# A Minibinder on the Helical Face of a HEAT Repeat Protein

The surface this binder covers is built from neighboring helices and their connecting loops. Exposed tryptophan, tyrosine, isoleucine and methionine side chains lie there among acidic and basic ones. It belongs to a HEAT repeat domain-containing protein from a Candidatus Heimdallarchaeota archaeon, and the binder is a helical miniprotein of 63 residues.

Target sequence: MEESREKIIQDLLTQLNNDDWIIRYNAAKILGSIDAEEAIHQLQEKLERENNRDVRRKIVQALDEIDLLISSPILIKVMKNDSSMMVRYTAARALGKMGVKEAIPHIKERVVKETNKESIFWFNLALARLEEDRKGQGIRTIEEMKKKKLLSKKEELTYSNYLKKLKEIKKGK

Starting binder: MKTAREFFEEAKAAFIEEIRSAGSEEERKKLARKALEFFNSFDEGSHYIDEEYFEELVSILGY

Folding the sequences together gives this model.
């Protein structure tokens, strides 16, 4: 059982270096889905050297699914510096979901440089999750976007669900 | 003039139809790869299609 899991993970790590980016993408996806904590350092190392934006996005998602705080520094670096908007907001989303409060000043620094409405939403939702403050920058910005009708229906639902969870947490306290 | 979103949504619709009309599993896989390479080749191409469709294309390849 453990030998079979270890063999599977080693095969996936080999596939993470395949010349075909679609195979690398799929390897990262599976490593995240099986919660392969054993792969955490190789995923982080690969993220730094990966040239394909879709593979980088999937590696970020895998690190989020594995949910170990040792990934916080690389996720902050990617959120601030990745050339792909999609990779940047995926990293911000991961930091918010993982509860990385030290990311707050970094998210605030990067979000003022973001120009795409969807990226701005995800950055501010990450802030909202980390700030846990209805008067915080994350919620205030999303409410302004909502007033200006800049949110998609999916984004409005995501935000509404977050507010619902926030109320439940405060009631349980 | 088409927006970027309209351009990619039209491309997605065309690939969906082409893949549905494929006569063999081999042709389906060929078309799925073609679609993935198409969206990957644009700086923000995969941003304009939903992740579920991107994952569906990958699953057709059978990895």
């Amino acid at each position: 059982m453990e030998e079979s899991r270890e063999k599977i993970i080693q095969d996936l790590l080999t596939q993470l270096n395949n010349d075909d980016w679609i195979i690398r993408y799929n390897a990262a996806k599976i490593l995240g889905s099986i919660d392969a904590e054993e792969a955490i350092h190789q995923l982080q190392e690969k993220l730094e050297r990966e040239n394909n934006r879709d593979v980088r996005r999937k590696i970020v998602q895998a690190l989020d699914e594995i949910d170990l705080l040792i990934s916080s520094p690389i996720l902050i670096k990617v959120m601030k510096n990745d050339s792909s908007m999609m990779v940047r907001y995926t990293a911000a989303r991961a930091l918010g979901k993982m509860g990385v409060k030290e990311a707050i000043p970094h998210i605030k620094e990067r979000v003022v440089k973001e120009t795409n409405k969807e990226s701005i939403f995800w950055f501010n939702l990450a802030l909202a999750r980390l700030e846990e403050d209805r008067k915080g920058q994350g919620i205030r910005t999303i409410e302004e976007m909502k007033k200006k009708k800049l949110l998609s229906k999916k984004e409005e639902l995501t935000y509404s669900n977050y507010l619902k969870k926030l109320k439940e947490i405060k009631k349980g306290k | 003039m088409k927006t970027a979103r309209e351009f990619f949504e039209e491309a997605k619709a065309a690939f969906i139809e082409e893949i549905r009309s494929a006569g063999s599993e081999e042709e389906r896989k060929k078309l799925a790869r073609k679609a993935l390479e198409f969206f990957n080749s644009f700086d923000e191409g995969s941003h304009y299609i939903d992740e579920e469709y991107f994952e569906e294309l990958v699953s057709i390849l059978g990895y």

None of these binders has been made or tested, so every structure and outcome is computed. In each round, a script mutates the running best, and the variant is compared with it. Mutations always refer to the binder.

## Helix 2 and the target around W21

Round 1 pairs N40T with E55K. With both installed, the binder is predicted to be far inferior. Binder N40 starts out against target W21, hydrogen bonding to target N52 and D54, with a backbone bond to R53. Binder E55, on helix 4, forms salt bridges with target K29 and K58. The variant cannot be placed reliably on the target. Threonine is shorter than asparagine, and lysine brings positive charge toward other lysines, so either could be responsible.

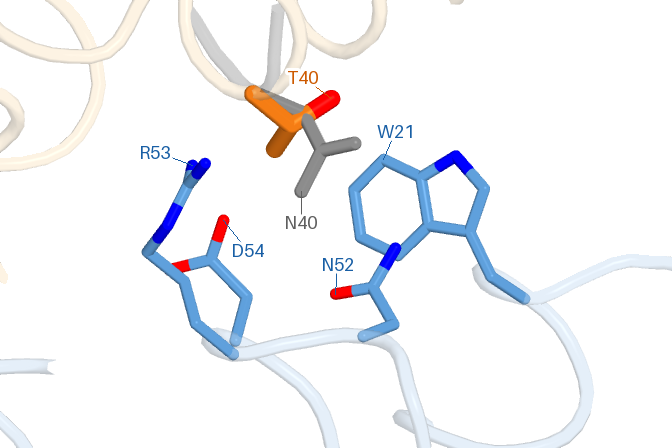
N40T, overlaid on the earlier pose, shows the old side chain in gray, the new in orange, and target W21, N52, R53 and D54 in blue. Each close-up shows one of several predicted models, with close polar atoms joined by dashes; the discussion ignores those that don't recur across predictions.

Round 2 tries N40D alone. Probably, the model says, this leaves the binder holding the target much less tightly. Again no dependable pose emerges. Aspartate has nearly the shape of asparagine, but it cannot donate hydrogen bonds and would put negative charge beside target D54. The site seems to need the neutral amide.

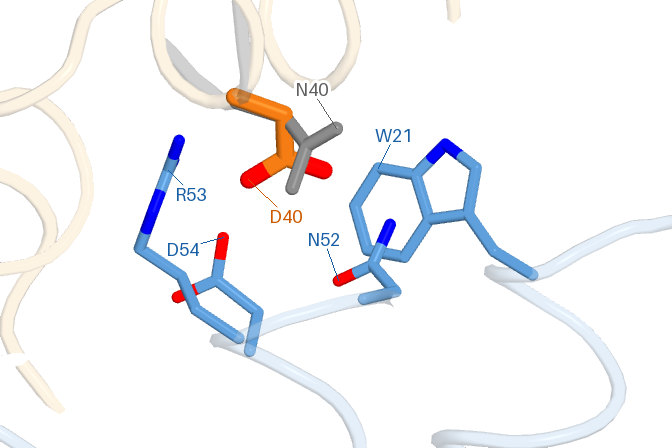
N40D is overlaid on the earlier pose beside target W21, N52, R53 and D54.

Round 3 makes R33S, for which the computation gives much weaker binding. Binder R33, on helix 2, forms a salt bridge with target D20 and rests against target I22. Arginine can do both because its charge sits at the end of a long, partly nonpolar stalk. Serine has neither feature, which may be why the complex becomes uncertain.

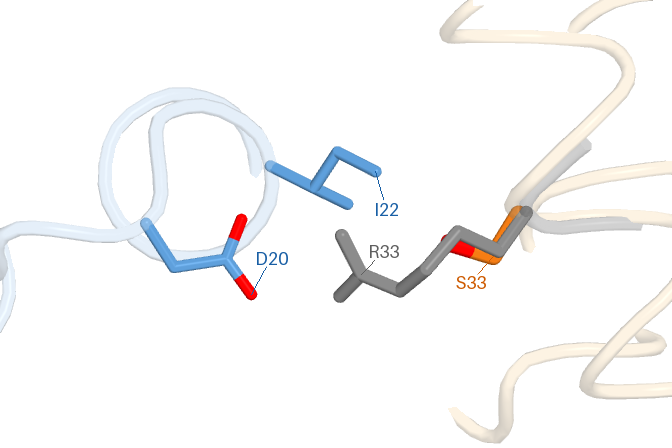
R33S is overlaid on the earlier pose near target D20 and I22.

Round 4 combines R33D and L61M, and the predicted binding outlook is strongly negative. No convincing placement is found. Aspartate would face target D20 with a like charge, while methionine alters the helix 4 leucine that touches target I22. The charge reversal is the likelier culprit, though it is not isolated.

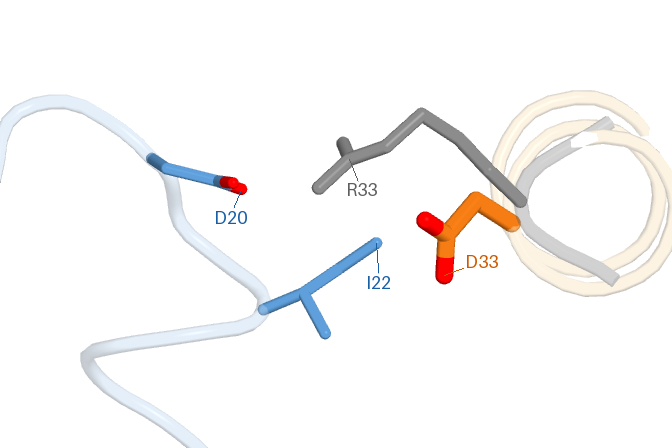
R33D is overlaid on the earlier pose with target D20 and I22.

Round 5 installs R33E and S46W, giving what is expected to be a far poorer binder. Its position on the target is unresolved. Glutamate is longer than aspartate but would still repel target D20. On helix 3, bulky tryptophan replaces a small serine that hydrogen bonds to target D54. Both are plausible causes, and the starting design remains the running best.

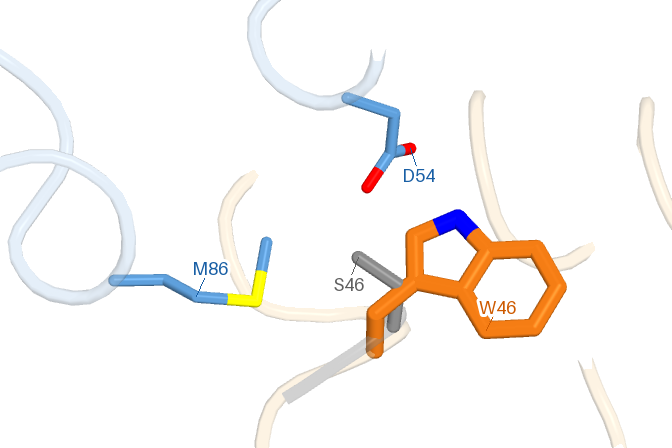
S46W is overlaid on the earlier pose near target D54 and M86.

## Helix 4 and the target around Y25

Round 6 brings E44H and F54H, which in the model probably leave the binder much less tightly bound. Binder E44, in a loop, leans on target M85, and binder F54 lies against target W21, Y25 and D54. The variant has no trustworthy pose. A polar histidine may suit that aromatic neighborhood poorly, but its effect cannot be separated from that of E44H.

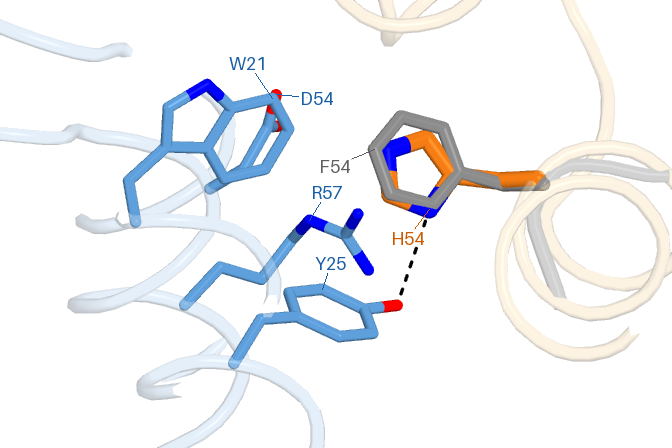
F54H is shown with target W21, Y25, D54 and R57.

Round 7 makes I49A and E55D. Computed for this pair: tighter binding to the target. Position 49, on helix 3, has no lasting target contact before or after. The shorter D55 keeps the hydrogen bond to target Y25 and the salt bridge with K58, but gives up the one with K29. Binder E51 also loses its bridge to target K58. These contacts do not explain the gain, and neither mutation can claim it alone. Both pass into the running best.

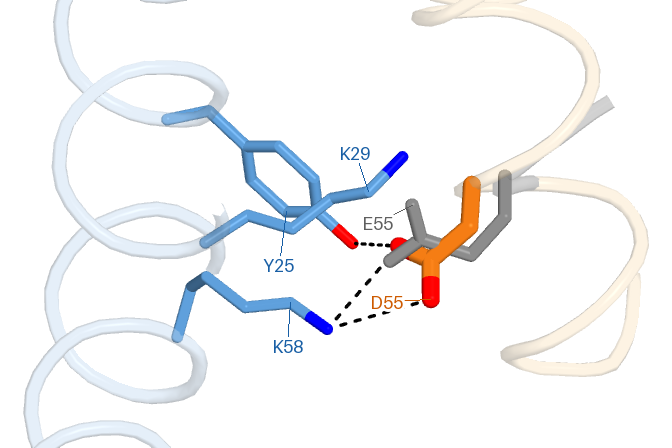
E55D is shown with target Y25, K29 and K58.

Round 8 tests F54M, and its predicted binding outlook is positive. Where phenylalanine sat against target W21, Y25 and D54, methionine only grazes them. A flexible, nonpolar side chain may let the surrounding interface settle more comfortably than a rigid ring does, though the contacts do not establish this. M54 joins the running best.

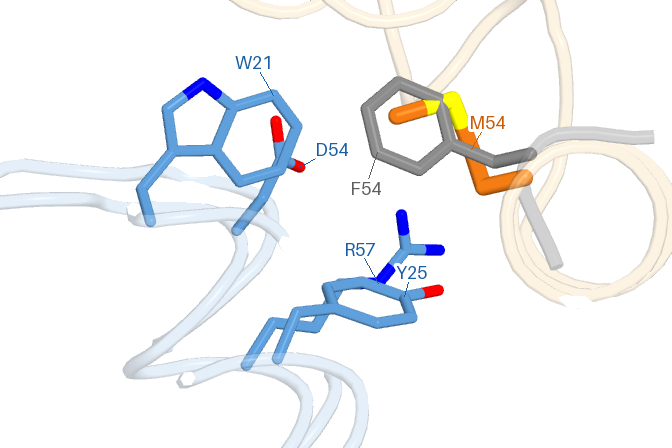
F54M is shown among target W21, Y25, D54 and R57.

## The central loop, helix 3 and their neighbors

Round 9 installs F42I and S46D, and the binder is predicted to be inferior. Loop position 42 keeps its backbone hydrogen bond to target R53. D46, however, loses serine's bond to target D54 and its contact with M86, perhaps because the acids repel. Binder D43 loses its salt bridge with target R53, and binder H47 its contact with M85 and bond to Y89. New contacts from binder F39 and E44 apparently do not compensate.

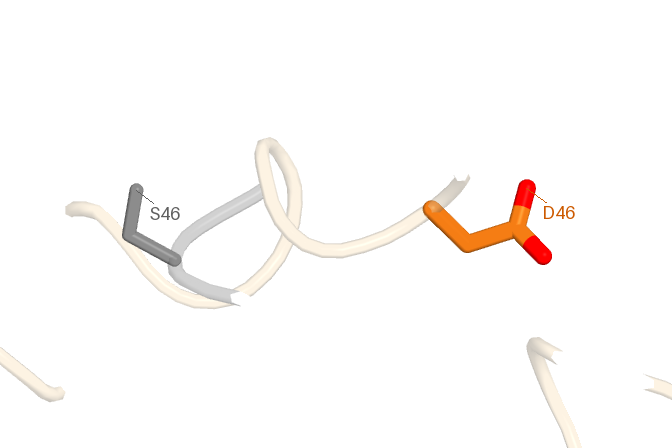
S46D is shown with the old binder overlaid on the new pose and no target residue near enough to draw.

Round 10 tries D43L, which is expected to leave the binder holding the target much less tightly. The loop aspartate pairs with target R53, whereas leucine merely brushes it. Binder S46 also loses target D54 and M86, and binder R5 loses its bridge to target E118, although some contacts form elsewhere. A nonpolar residue here seems to unsettle more than its own charge pair.

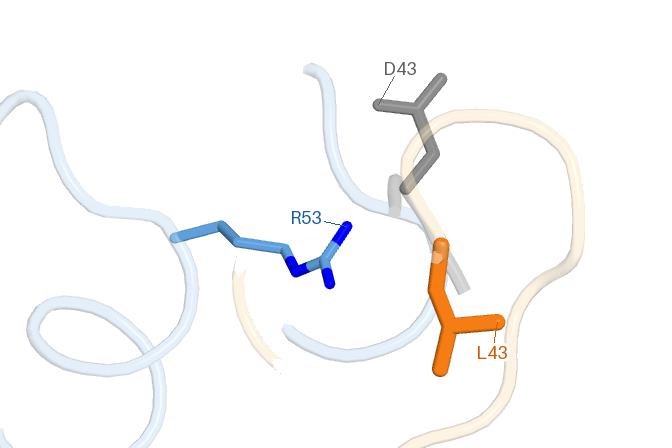
D43L is shown beside target R53.

Round 11 combines S46T and V58S, and the computed binding is much weaker. T46 preserves the contacts with target D54 and M86. On helix 4, binder V58 fits against target I22, Y25 and N26, while serine keeps only Y25 and adds a hydrogen bond to K29. Binder D55 and S59 also bond to that lysine. The lost nonpolar contact is the likelier cause, suggesting that extra surface hydrogen bonds are a poor substitute.

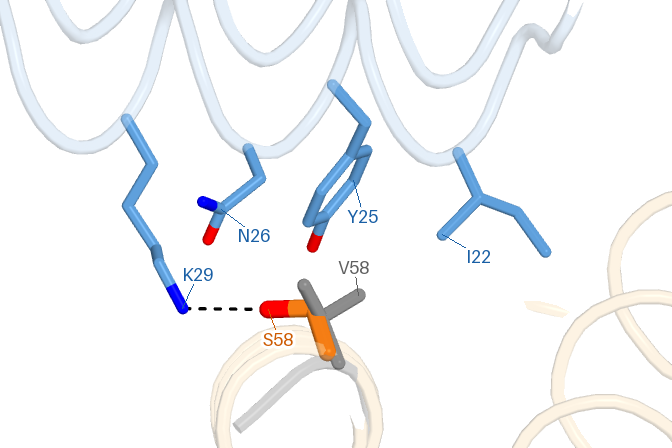
V58S is shown with target I22, Y25, N26 and K29.

## The target's I22 patch and basic residues

Round 12 makes L61Y, with a negative outlook for predicted binding. Tyrosine still touches target I22, as leucine does, but binder Y63 loses its hold on target I22 and I23. The larger ring may crowd its neighbor off the patch.

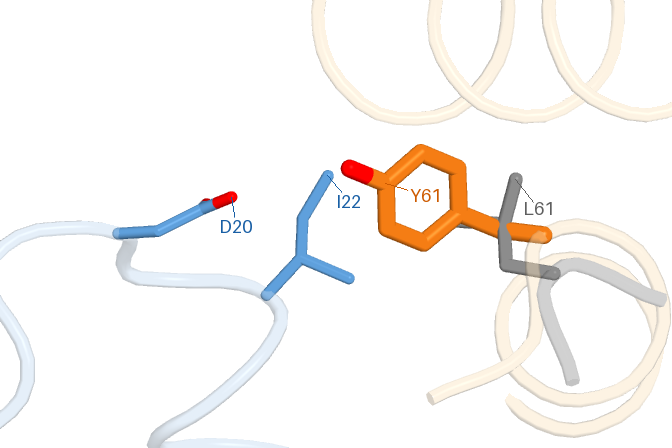
L61Y is shown near target D20 and I22.

Round 13 installs F42K, and the modelled binder is roughly equivalent. The hydrogen bond to target R53 survives, as suits a bond made by the backbone. Binder D43 loses its salt bridge with R53 at no evident cost, so that bridge alone probably does not explain D43L. The running best keeps F42.

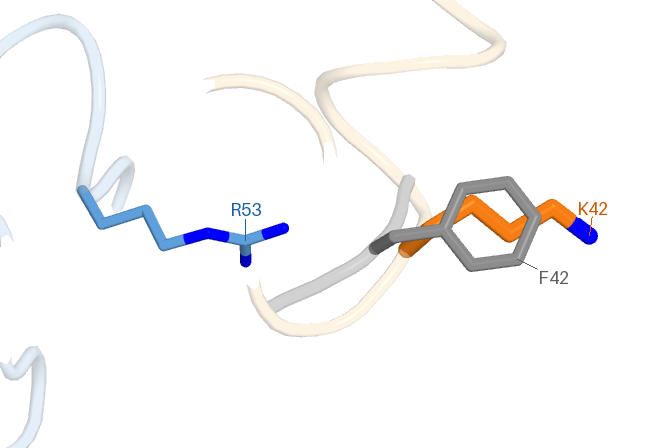
F42K is shown beside target R53.

Round 14 pairs E51R with L61E, and the prediction is a much looser hold on the target. In the running best, E51 on helix 4 bridges to target R57 and R93 and hydrogen bonds to Q61. Arginine loses these interactions and sets positive charge near R93. Meanwhile binder E61 leaves target I22, as does binder Y63. Both mutations look chemically mismatched, and their costs cannot be divided.

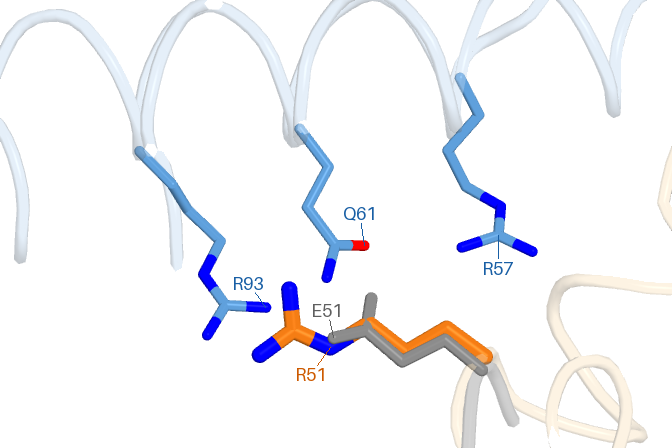
E51R is shown with target R57, Q61 and R93.

Round 15 tests R33A. Computed for this mutation: weaker binding. Alanine no longer reaches target D20 or I22, while binder D50 gains a salt bridge with target K154. The penalty is milder than for R33S, possibly because alanine favors helices or because the running best has changed. Both results support the value of arginine's charge and reach.

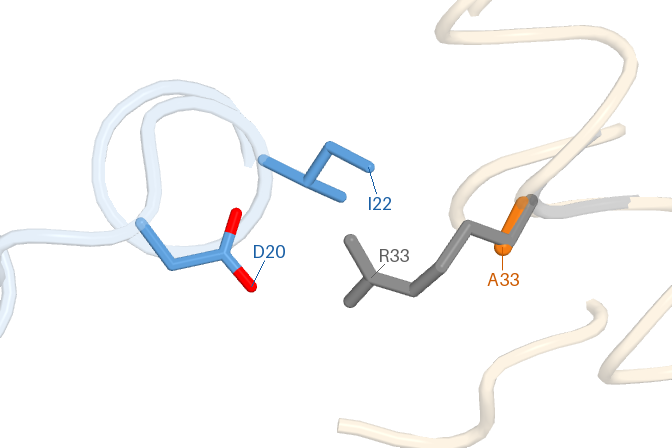
R33A is shown with target D20 and I22.

Round 16 brings L36I and E52D, and the modelled binding outlook is negative. I36, on helix 2, still meets target W21 and I22, and D52, on helix 4, keeps the salt bridge with target K154. The contacts leave the decline unexplained. Both replacements favor helices less than the originals, which might contribute.

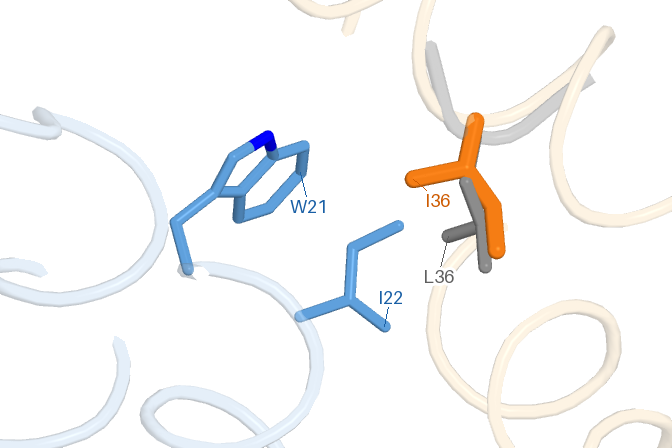
L36I is shown against target W21 and I22.

Round 17 installs L36S, and the binder is predicted to be far worse. Leucine covers target W21 and I22, while the serine variant has no reliable docking position. A small polar residue probably leaves this hydrophobic patch unfilled.

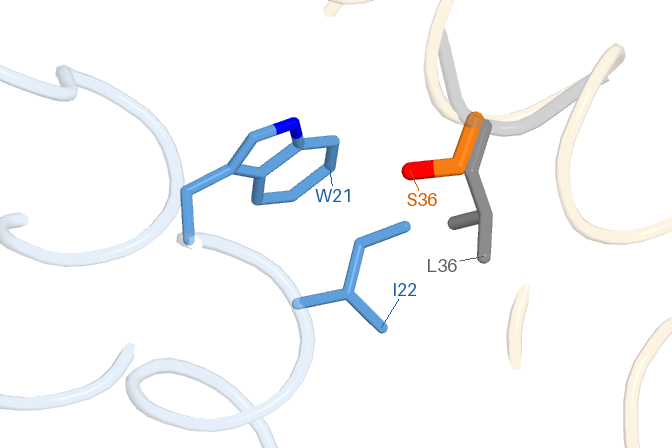
L36S is overlaid on the earlier pose beside target W21 and I22.

Round 18 combines E51R and V58M, which by prediction leave the binder much less tightly bound. M58 retains valine's contacts with target I22, Y25 and N26, although binder Y63 slips from I23 and binder D55 from K29. R51 trades attraction to target R57 and R93 for like-charge proximity. The echo of round 14 points toward repulsion, though E51R is never tested alone.

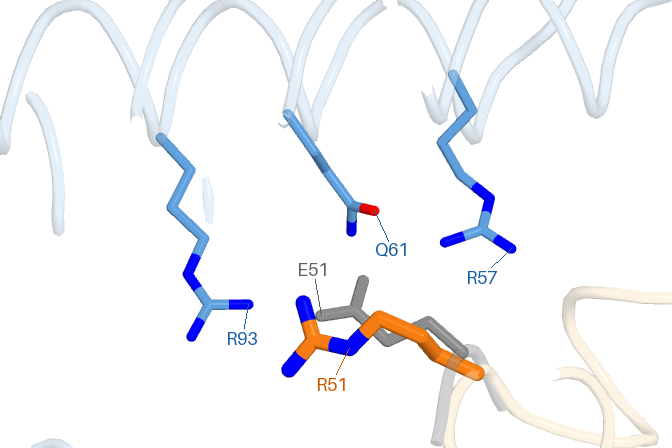
E51R is shown among target R57, Q61 and R93.

Round 19 makes Y63F, for which the computed binding is essentially unaltered. At the binder's C-terminus, phenylalanine keeps the contacts with target I22 and I23 and adds N26. The hydroxyl appears dispensable, and the running best keeps Y63.

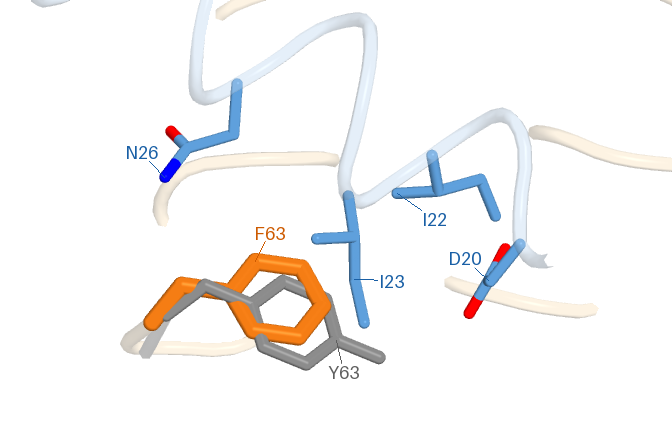
Y63F is shown with target D20, I22, I23 and N26.

## The interface as a whole

The best design overall comes from round 8 and carries I49A, F54M and E55D. It has a confidently modelled interface and is predicted to bind far better than the start.

Final binder: MKTAREFFEEAKAAFIEEIRSAGSEEERKKLARKALEFFNSFDEGSHYADEEYMDELVSILGY

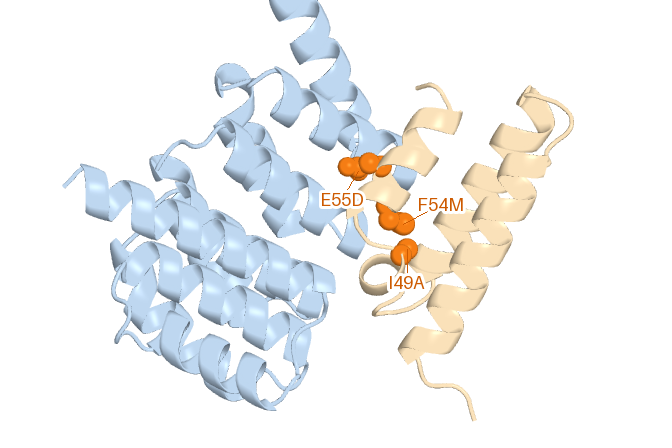
The whole final complex shows the target in pale blue, the binder in pale orange, and side chains changed from the start as orange spheres.

The predictions favor nonpolar cover for target W21, I22, I23 and Y25, supplied by binder L36, V58, L61 and an aromatic ring at 63. They prefer methionine to phenylalanine at binder position 54. Around that patch, they favor R33 opposite target D20, the neutral amide of N40 beside target N52 and D54, and aspartate over leucine at 43. Designs that fare well also keep a small S46 near target D54, and acids at 51 and 55 facing target R57, R93 and K58, though this evidence comes from paired mutations.

Binder position 42, which bonds through its backbone, tolerates lysine. Elsewhere, the predictions argue against shortening R33, enlarging L61 to tyrosine, putting polar residues on the hydrophobic patch, and setting like charges opposite the target's acids or arginines.